Scientist: The starting design is a 64-residue minibinder against a Streptomyces protein containing a peptidase M23 domain.

Target: MTTLLLSLLLALAPSAVPGVRPLPAPLSVARWWDPPPTPYAAGHRGVDLSAPVGAQIRAVASGRVHHAGPVAGRGVLSLALPNGLRTTYEPVRPLVAEGEQVRAGQVVAVLTEGSHCPAPCLHWGLLAGETYLNPLALLPRPTPRLLPDGPPAESGPAGG

Starting binder: MLEFKTKKEFEKALDEFIKIAAKRGISSERNKDVLVLFTKNGLWGVVKLTEKPDKYRIEPFNNQ

How does it sit?

Colleague: The binder's helix and Trp44 lie against the target's leucine-rich N-terminal helix. Its strands and loops reach target Trp33, Leu85 and Leu133, and binder Leu43 and Lys40 make backbone hydrogen bonds to target Ala137 and Arg141. All structures and binding outcomes here are computed predictions, not measurements.

Scientist: Each step is compared with the best design so far, the reference. What does S27E/N31V do to binding?

Colleague: Predicted binding strengthens, making this the reference. Binder Ser27 had no steady contact, whereas Glu27 forms a salt bridge with target Arg141. Val31 gives up asparagine's hydrogen bond to the target's Tyr132 backbone, but keeps Trp33 and Thr131 and adds hydrophobic contact with Leu133. Either swap could be responsible.

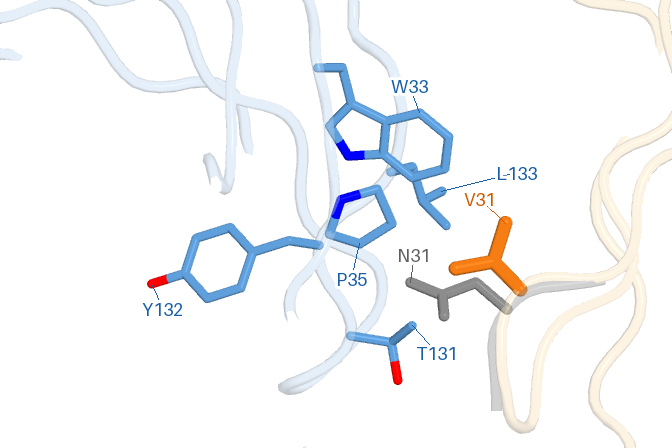
N31V, old side chain gray and new orange, with target Trp33, Thr131, Tyr132 and Leu133 among the blue residues. Throughout, dashed lines are the polar contacts of just the one model drawn; the description keeps to bonds found in a majority of the models.

Scientist: Would W44Y help or hurt?

Colleague: Neither, really, in the prediction, so the reference stays. Tyrosine covers target Leu10 and Ala13 as tryptophan did. A hydrogen bond to the target's Leu10 backbone replaces one to Ala16, apparently an even trade.

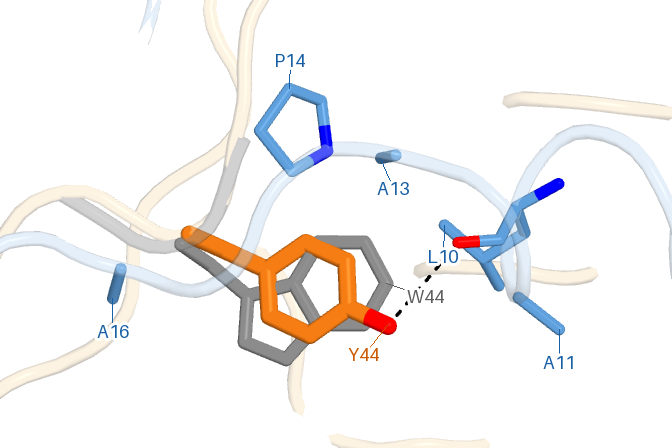
W44Y beside target Leu10, Ala13 and Ala16.

Scientist: Which way does affinity move with F17Y/E29M/D33E?

Colleague: Downward, as modelled, so we drop them. Binder Tyr17 touches the same target leucines as phenylalanine, Met29 rests more fully on target Trp33, and Glu33 retains the hydrogen bond to target Thr131. The contacts don't explain the decline, though a hydroxyl among leucines could be costly.

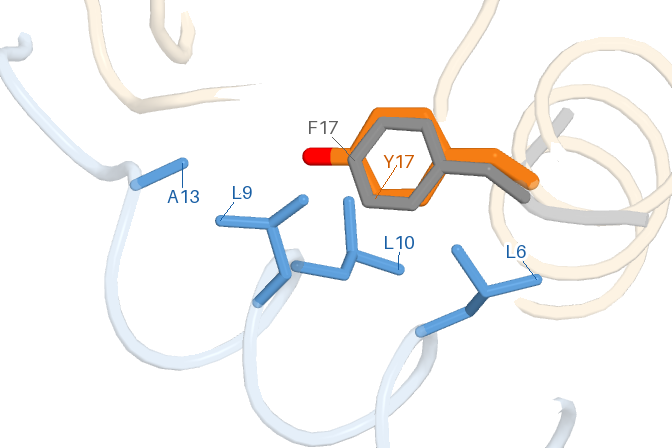
F17Y with target Leu6, Leu9 and Leu10.

Scientist: Your call on G42P: keep, cut or indifferent?

Colleague: Cut; predicted binding worsens. Binder Gly42 grazed the target from Ala137 to Pro140, while proline meets target Pro18 instead. Its rigid ring may distort the loop leading into binder Leu43.

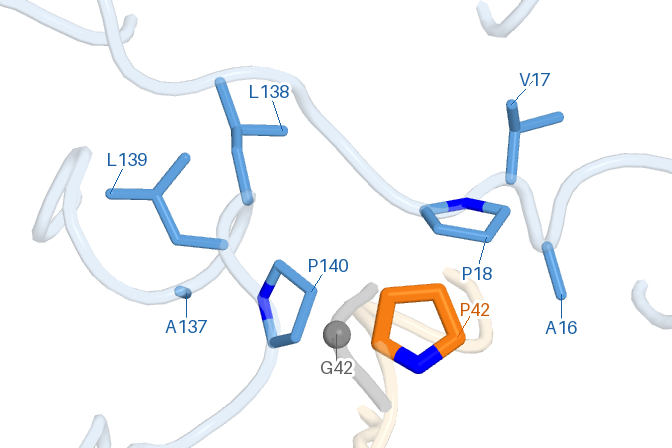
G42P near target Pro18 and Ala137 through Pro140.

Scientist: What consequence does I20L/L43Y have?

Colleague: Computed binding becomes far weaker, so both go. Binder Leu20 keeps isoleucine's contacts with target Thr3 and Leu6. Tyr43 retains target Ala137 and Leu138 and reaches Leu85, but binder Val34 loses target Ala128. The bulky ring may crowd the interface, though it isn't tested alone.

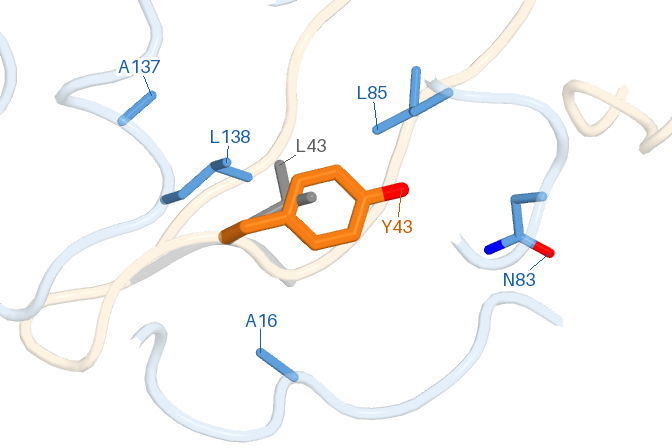
L43Y among target Leu85, Ala137 and Leu138.

Scientist: Does E16V/E29P/K32I help or hurt?

Colleague: It hurts badly in the prediction, and is discarded. No reliable pose emerges, so the new contacts are unknown. Valine cannot reproduce the side-chain hydrogen bond from binder Glu16 to target Thr3, and proline may disrupt the binder strand beside target Trp33.

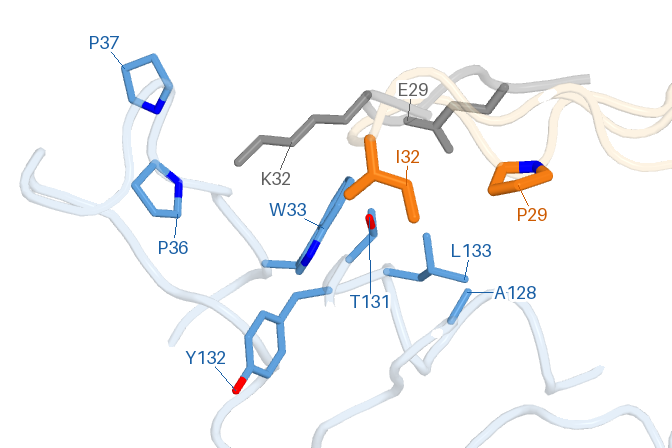
K32I and E29P laid onto the earlier pose, near target Trp33, Pro36 and Thr131.

Scientist: Where does E16D/F17M/F61Q take affinity?

Colleague: Nowhere much, as computed, so the reference stands. The shorter Asp16 loses the bond to target Thr3, and Met17 lies on target Leu5 and Leu9. Gln61 trades target Gly84, Leu85 and Ala128 for Asn83. New contacts elsewhere, including binder Leu2 with target Leu8, may compensate.

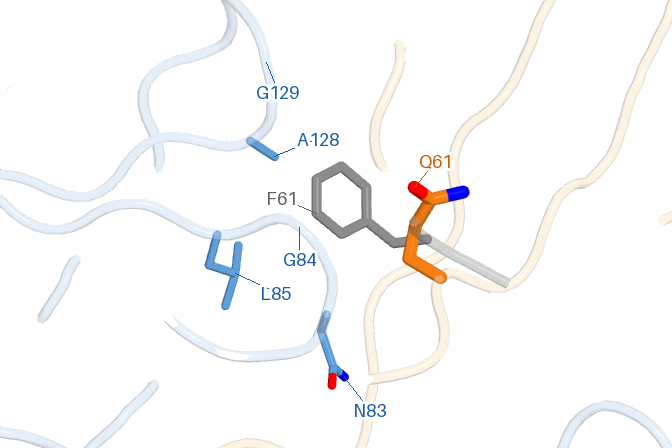
F61Q near target Asn83, Gly84, Leu85 and Ala128.

Scientist: Keep or cut F17L/E27L/K40R?

Colleague: Indifferent; predicted binding is flat, so the reference is unchanged. Binder Leu17 moves to target Leu5. Leu27 sacrifices the salt bridge to target Arg141 for contact with Pro144 and Arg145, while Arg40 adds a hydrogen bond to the target's Pro142 backbone. Gains and losses may cancel.

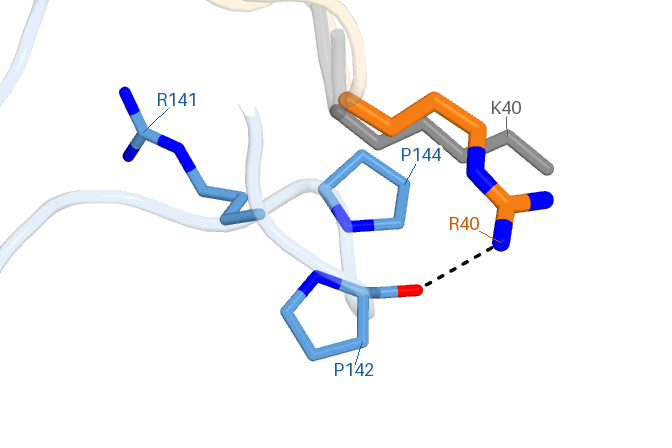
K40R with target Arg141, Pro142 and Pro144.

Scientist: What does F17L do by itself?

Colleague: Modelled binding becomes stronger, giving a new reference. Phenylalanine touched target Leu6, Leu9 and Leu10, whereas leucine settles on Leu5, perhaps letting the helices fit together better. This suggests that E27L and K40R, taken together, offset its benefit.

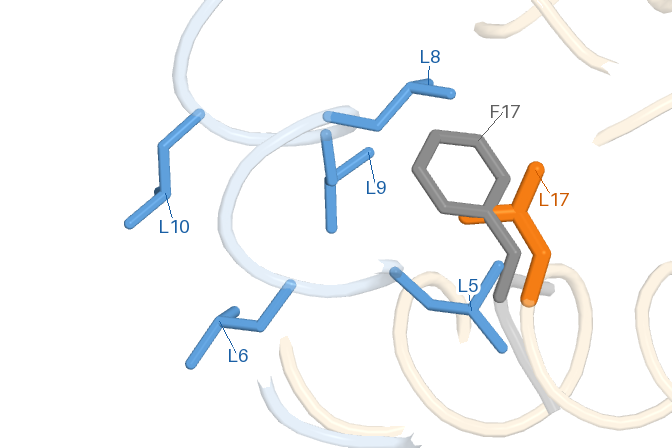
F17L beside target Leu5, Leu6, Leu9 and Leu10.

Scientist: Would I20L/E51V help or hurt?

Colleague: Neither is predicted, so we leave them out. Binder Leu20 holds target Thr2 and Leu5 but loses Leu6, and position 51 has no steady contact either way. Leucine seems tolerated at 20, which casts more suspicion on the earlier L43Y.

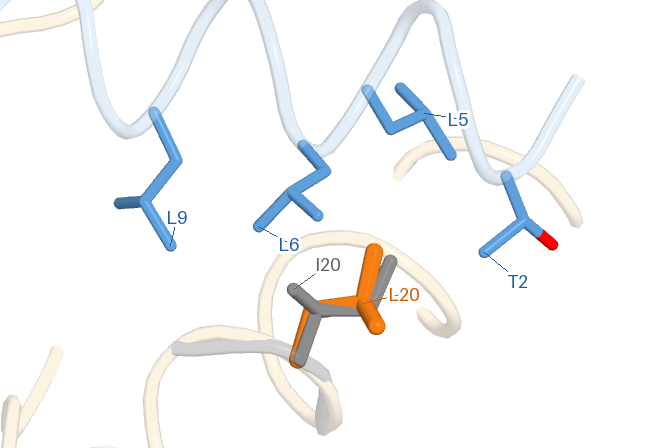
I20L near target Thr2, Leu5 and Leu6.

Scientist: Which direction does affinity go with P60I/F61L/N63S?

Colleague: Downward in the prediction, so they are dropped. Binder Ile60 touches target Leu8 and Leu12, as proline did. Leu61 keeps target Ala128 but exchanges Gly84 and Leu85 for Asn83, and Ser63 only brushes Asn83. Losing proline's rigidity or the aromatic ring could matter, though Gln61 was tolerated in other company.

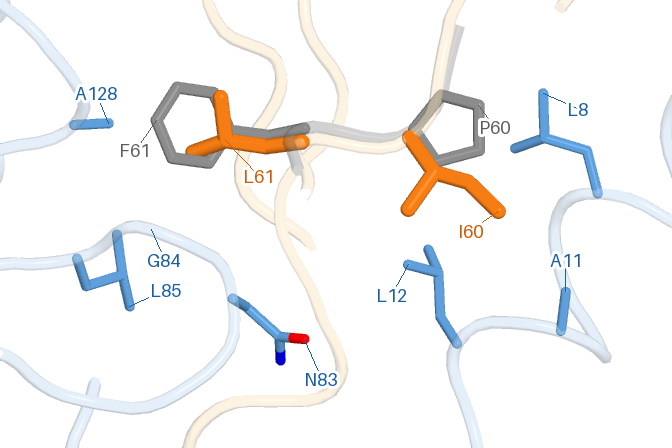
F61L and P60I with target Leu8, Leu12, Asn83, Leu85 and Ala128.

Scientist: Give me a call on K23Q/F38E/W44F.

Colleague: Keep; predicted binding improves, and this becomes the reference. Binder Phe38 hardly reached the target, but Glu38 contacts Ala137 and pairs with the positive Arg141. Phe44 replaces a hydrogen bond to the target's Leu9 backbone with packing against that residue, retaining Leu12 and Ala13. Position 23 stays out of steady contact. Elsewhere, binder Val47 gains target Leu8 while binder Val34 loses its contacts. The salt bridge is a plausible contributor, but no swap is isolated.

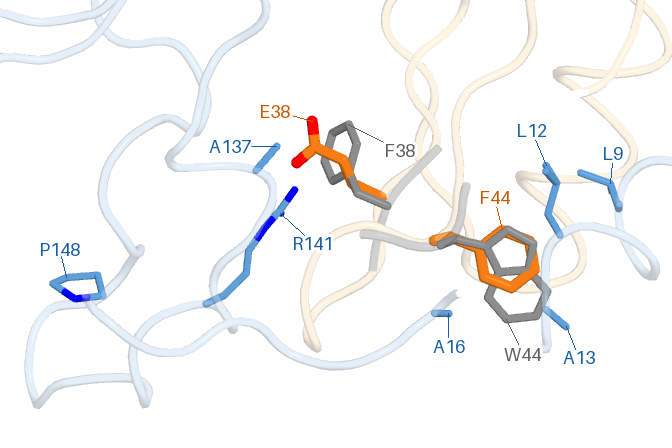
W44F and F38E with target Leu9, Leu12, Ala13, Ala137 and Arg141.

Scientist: How does L17K/K40L affect binding?

Colleague: It becomes much weaker, as modelled, so we discard both. Lys17 puts a charge beside target Leu5 and Leu8, probably a poor match, and binder Glu16 loses its hydrogen bond to target Thr2. Leu40 preserves the backbone bond to target Arg141, so I suspect the helix swap more.

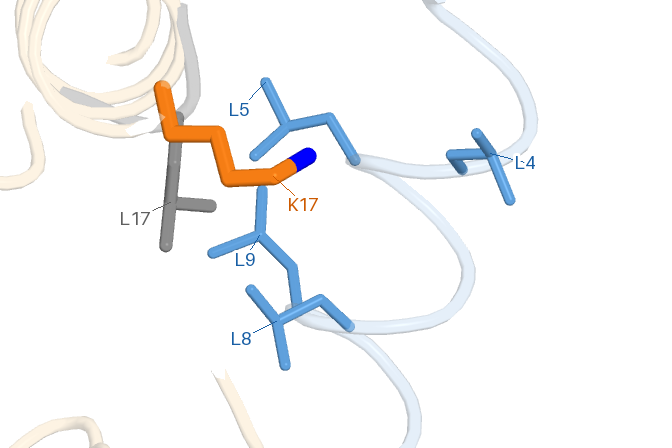
L17K among target Leu4, Leu5, Leu8 and Leu9.

Scientist: Would E16N/K32Y/L43V help or hurt?

Colleague: Hurt, and greatly, in the prediction; none is kept. Binder Asn16 loses the bond to target Thr2. Tyr32 adds contacts with target Pro37, Thr38 and Thr131, and the shorter Val43 still holds target Ala137 and Leu138, but binder Val47 loses target Leu8. Extra contacts evidently don't guarantee improvement, and the cause is unclear.

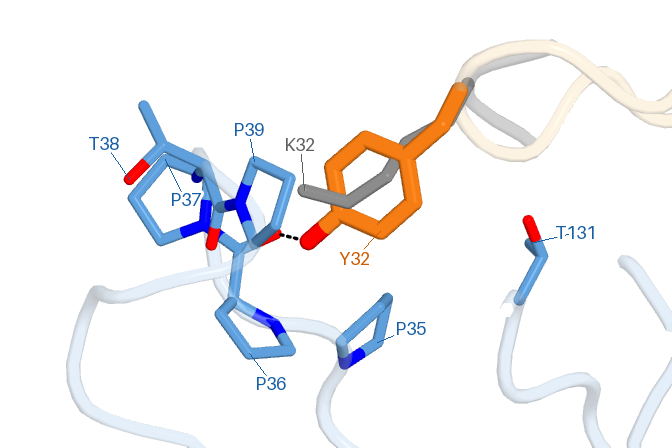
K32Y near target Pro36, Pro37, Thr38 and Thr131.

Scientist: Where does affinity head with G42T/N63H?

Colleague: Downward, as computed, so the reference holds. Binder Thr42 makes only glancing contacts, His63 loses target Gly84, and binder Glu38 comes off target Ala137. Together with G42P, this hints that the loop prefers glycine's small size or flexibility.

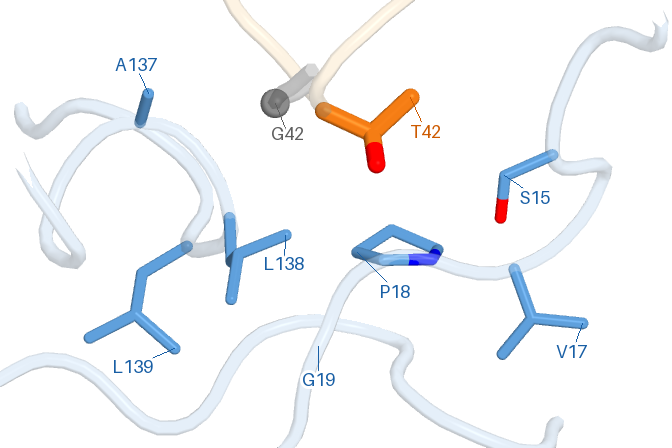
G42T near target Val17, Pro18, Ala137 and Leu138.

Scientist: Keep or cut E59D?

Colleague: Cut; predicted binding worsens. Binder Glu59 only skimmed target Leu8, and the shorter aspartate has no steady contact. Binder Val47 also loses Leu8. Aspartate generally suits strands less well, so the effect may be indirect.

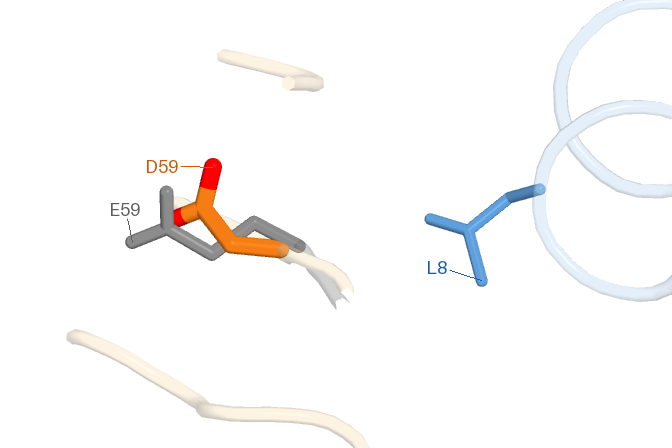
E59D beside target Leu8.

Scientist: What follows from L2I/L37F/T39S?

Colleague: Weaker modelled binding, so we drop them. Binder Ile2 adds target Leu8 to Leu4 and Leu5, Phe37 presses more fully on target Leu9 and Leu12, and position 39 still just grazes target Arg141. Binder Val47 shifts from target Leu8 to Leu12. Crowding is possible, but the contacts give no clear explanation.

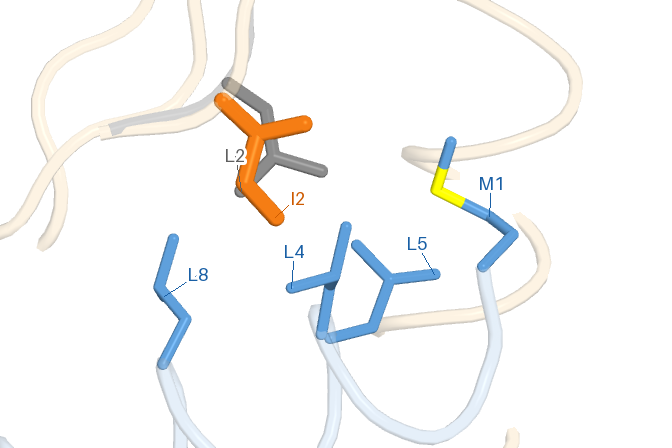
L2I with target Leu4, Leu5 and Leu8.

Scientist: Does L17G/L43S/N63T help or hurt?

Colleague: It hurts severely in the prediction, and is rejected. The pose shifts: binder Gly17 loses target Leu5 and Leu9, Ser43 loses target Leu138 and the backbone bond to Ala137, and Thr63 scarcely reaches target Gly84. Removing hydrophobic side chains from separate patches probably unseats the binder.

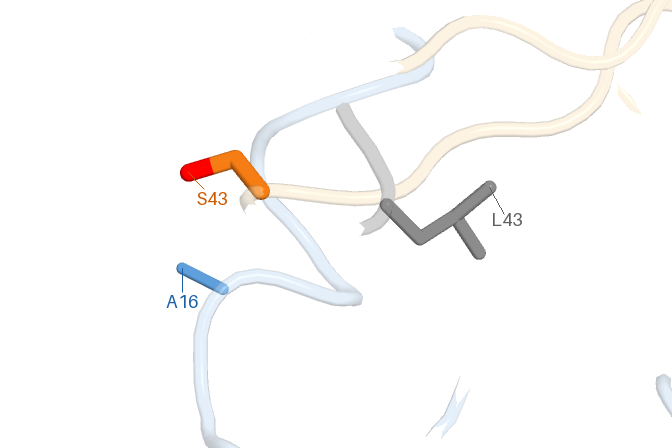
L43S near target Ala16, with the old binder laid onto the new pose.

Scientist: Which design comes out best overall?

Colleague: The one carrying S27E/N31V, F17L and K23Q/F38E/W44F. Its predicted binding is far better than the start's, with a confidently modelled interface.

Final binder: MLEFKTKKEFEKALDELIKIAAQRGIESERVKDVLVLETKNGLFGVVKLTEKPDKYRIEPFNNQ

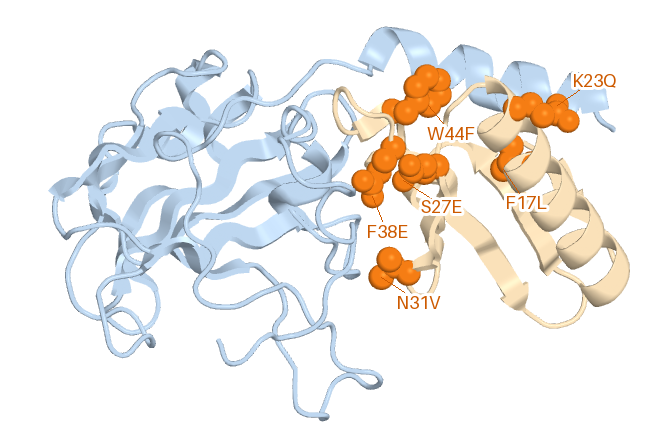
The final complex, target pale blue and binder pale orange, with side chains changed from the start as orange spheres.

Scientist: So what does this target want from a binder?

Colleague: The predictions favor a hydrophobic face against its N-terminal helix, especially Leu5, Leu8, Leu9 and Leu12. Binder Leu17, Ile20, Phe44, Val47 and Pro60 supply it, with Glu16 hydrogen-bonding to target Thr2. Leucine at 17 is the one improvement shown in isolation.

They also favor glutamates at binder 27 and 38 facing target Arg141, and valine at 31 against target Trp33 and Leu133, although these arrived with other swaps. Binder Leu43 covers target Leu138 and bonds to the Ala137 backbone, while binder Val46 and Phe61 cover target Leu85.

On the binder, they argue against replacing Gly42 or shortening Glu59. More tentatively, from combined swaps, avoid charge or glycine at 17, proline at 29, and larger or smaller side chains at 43.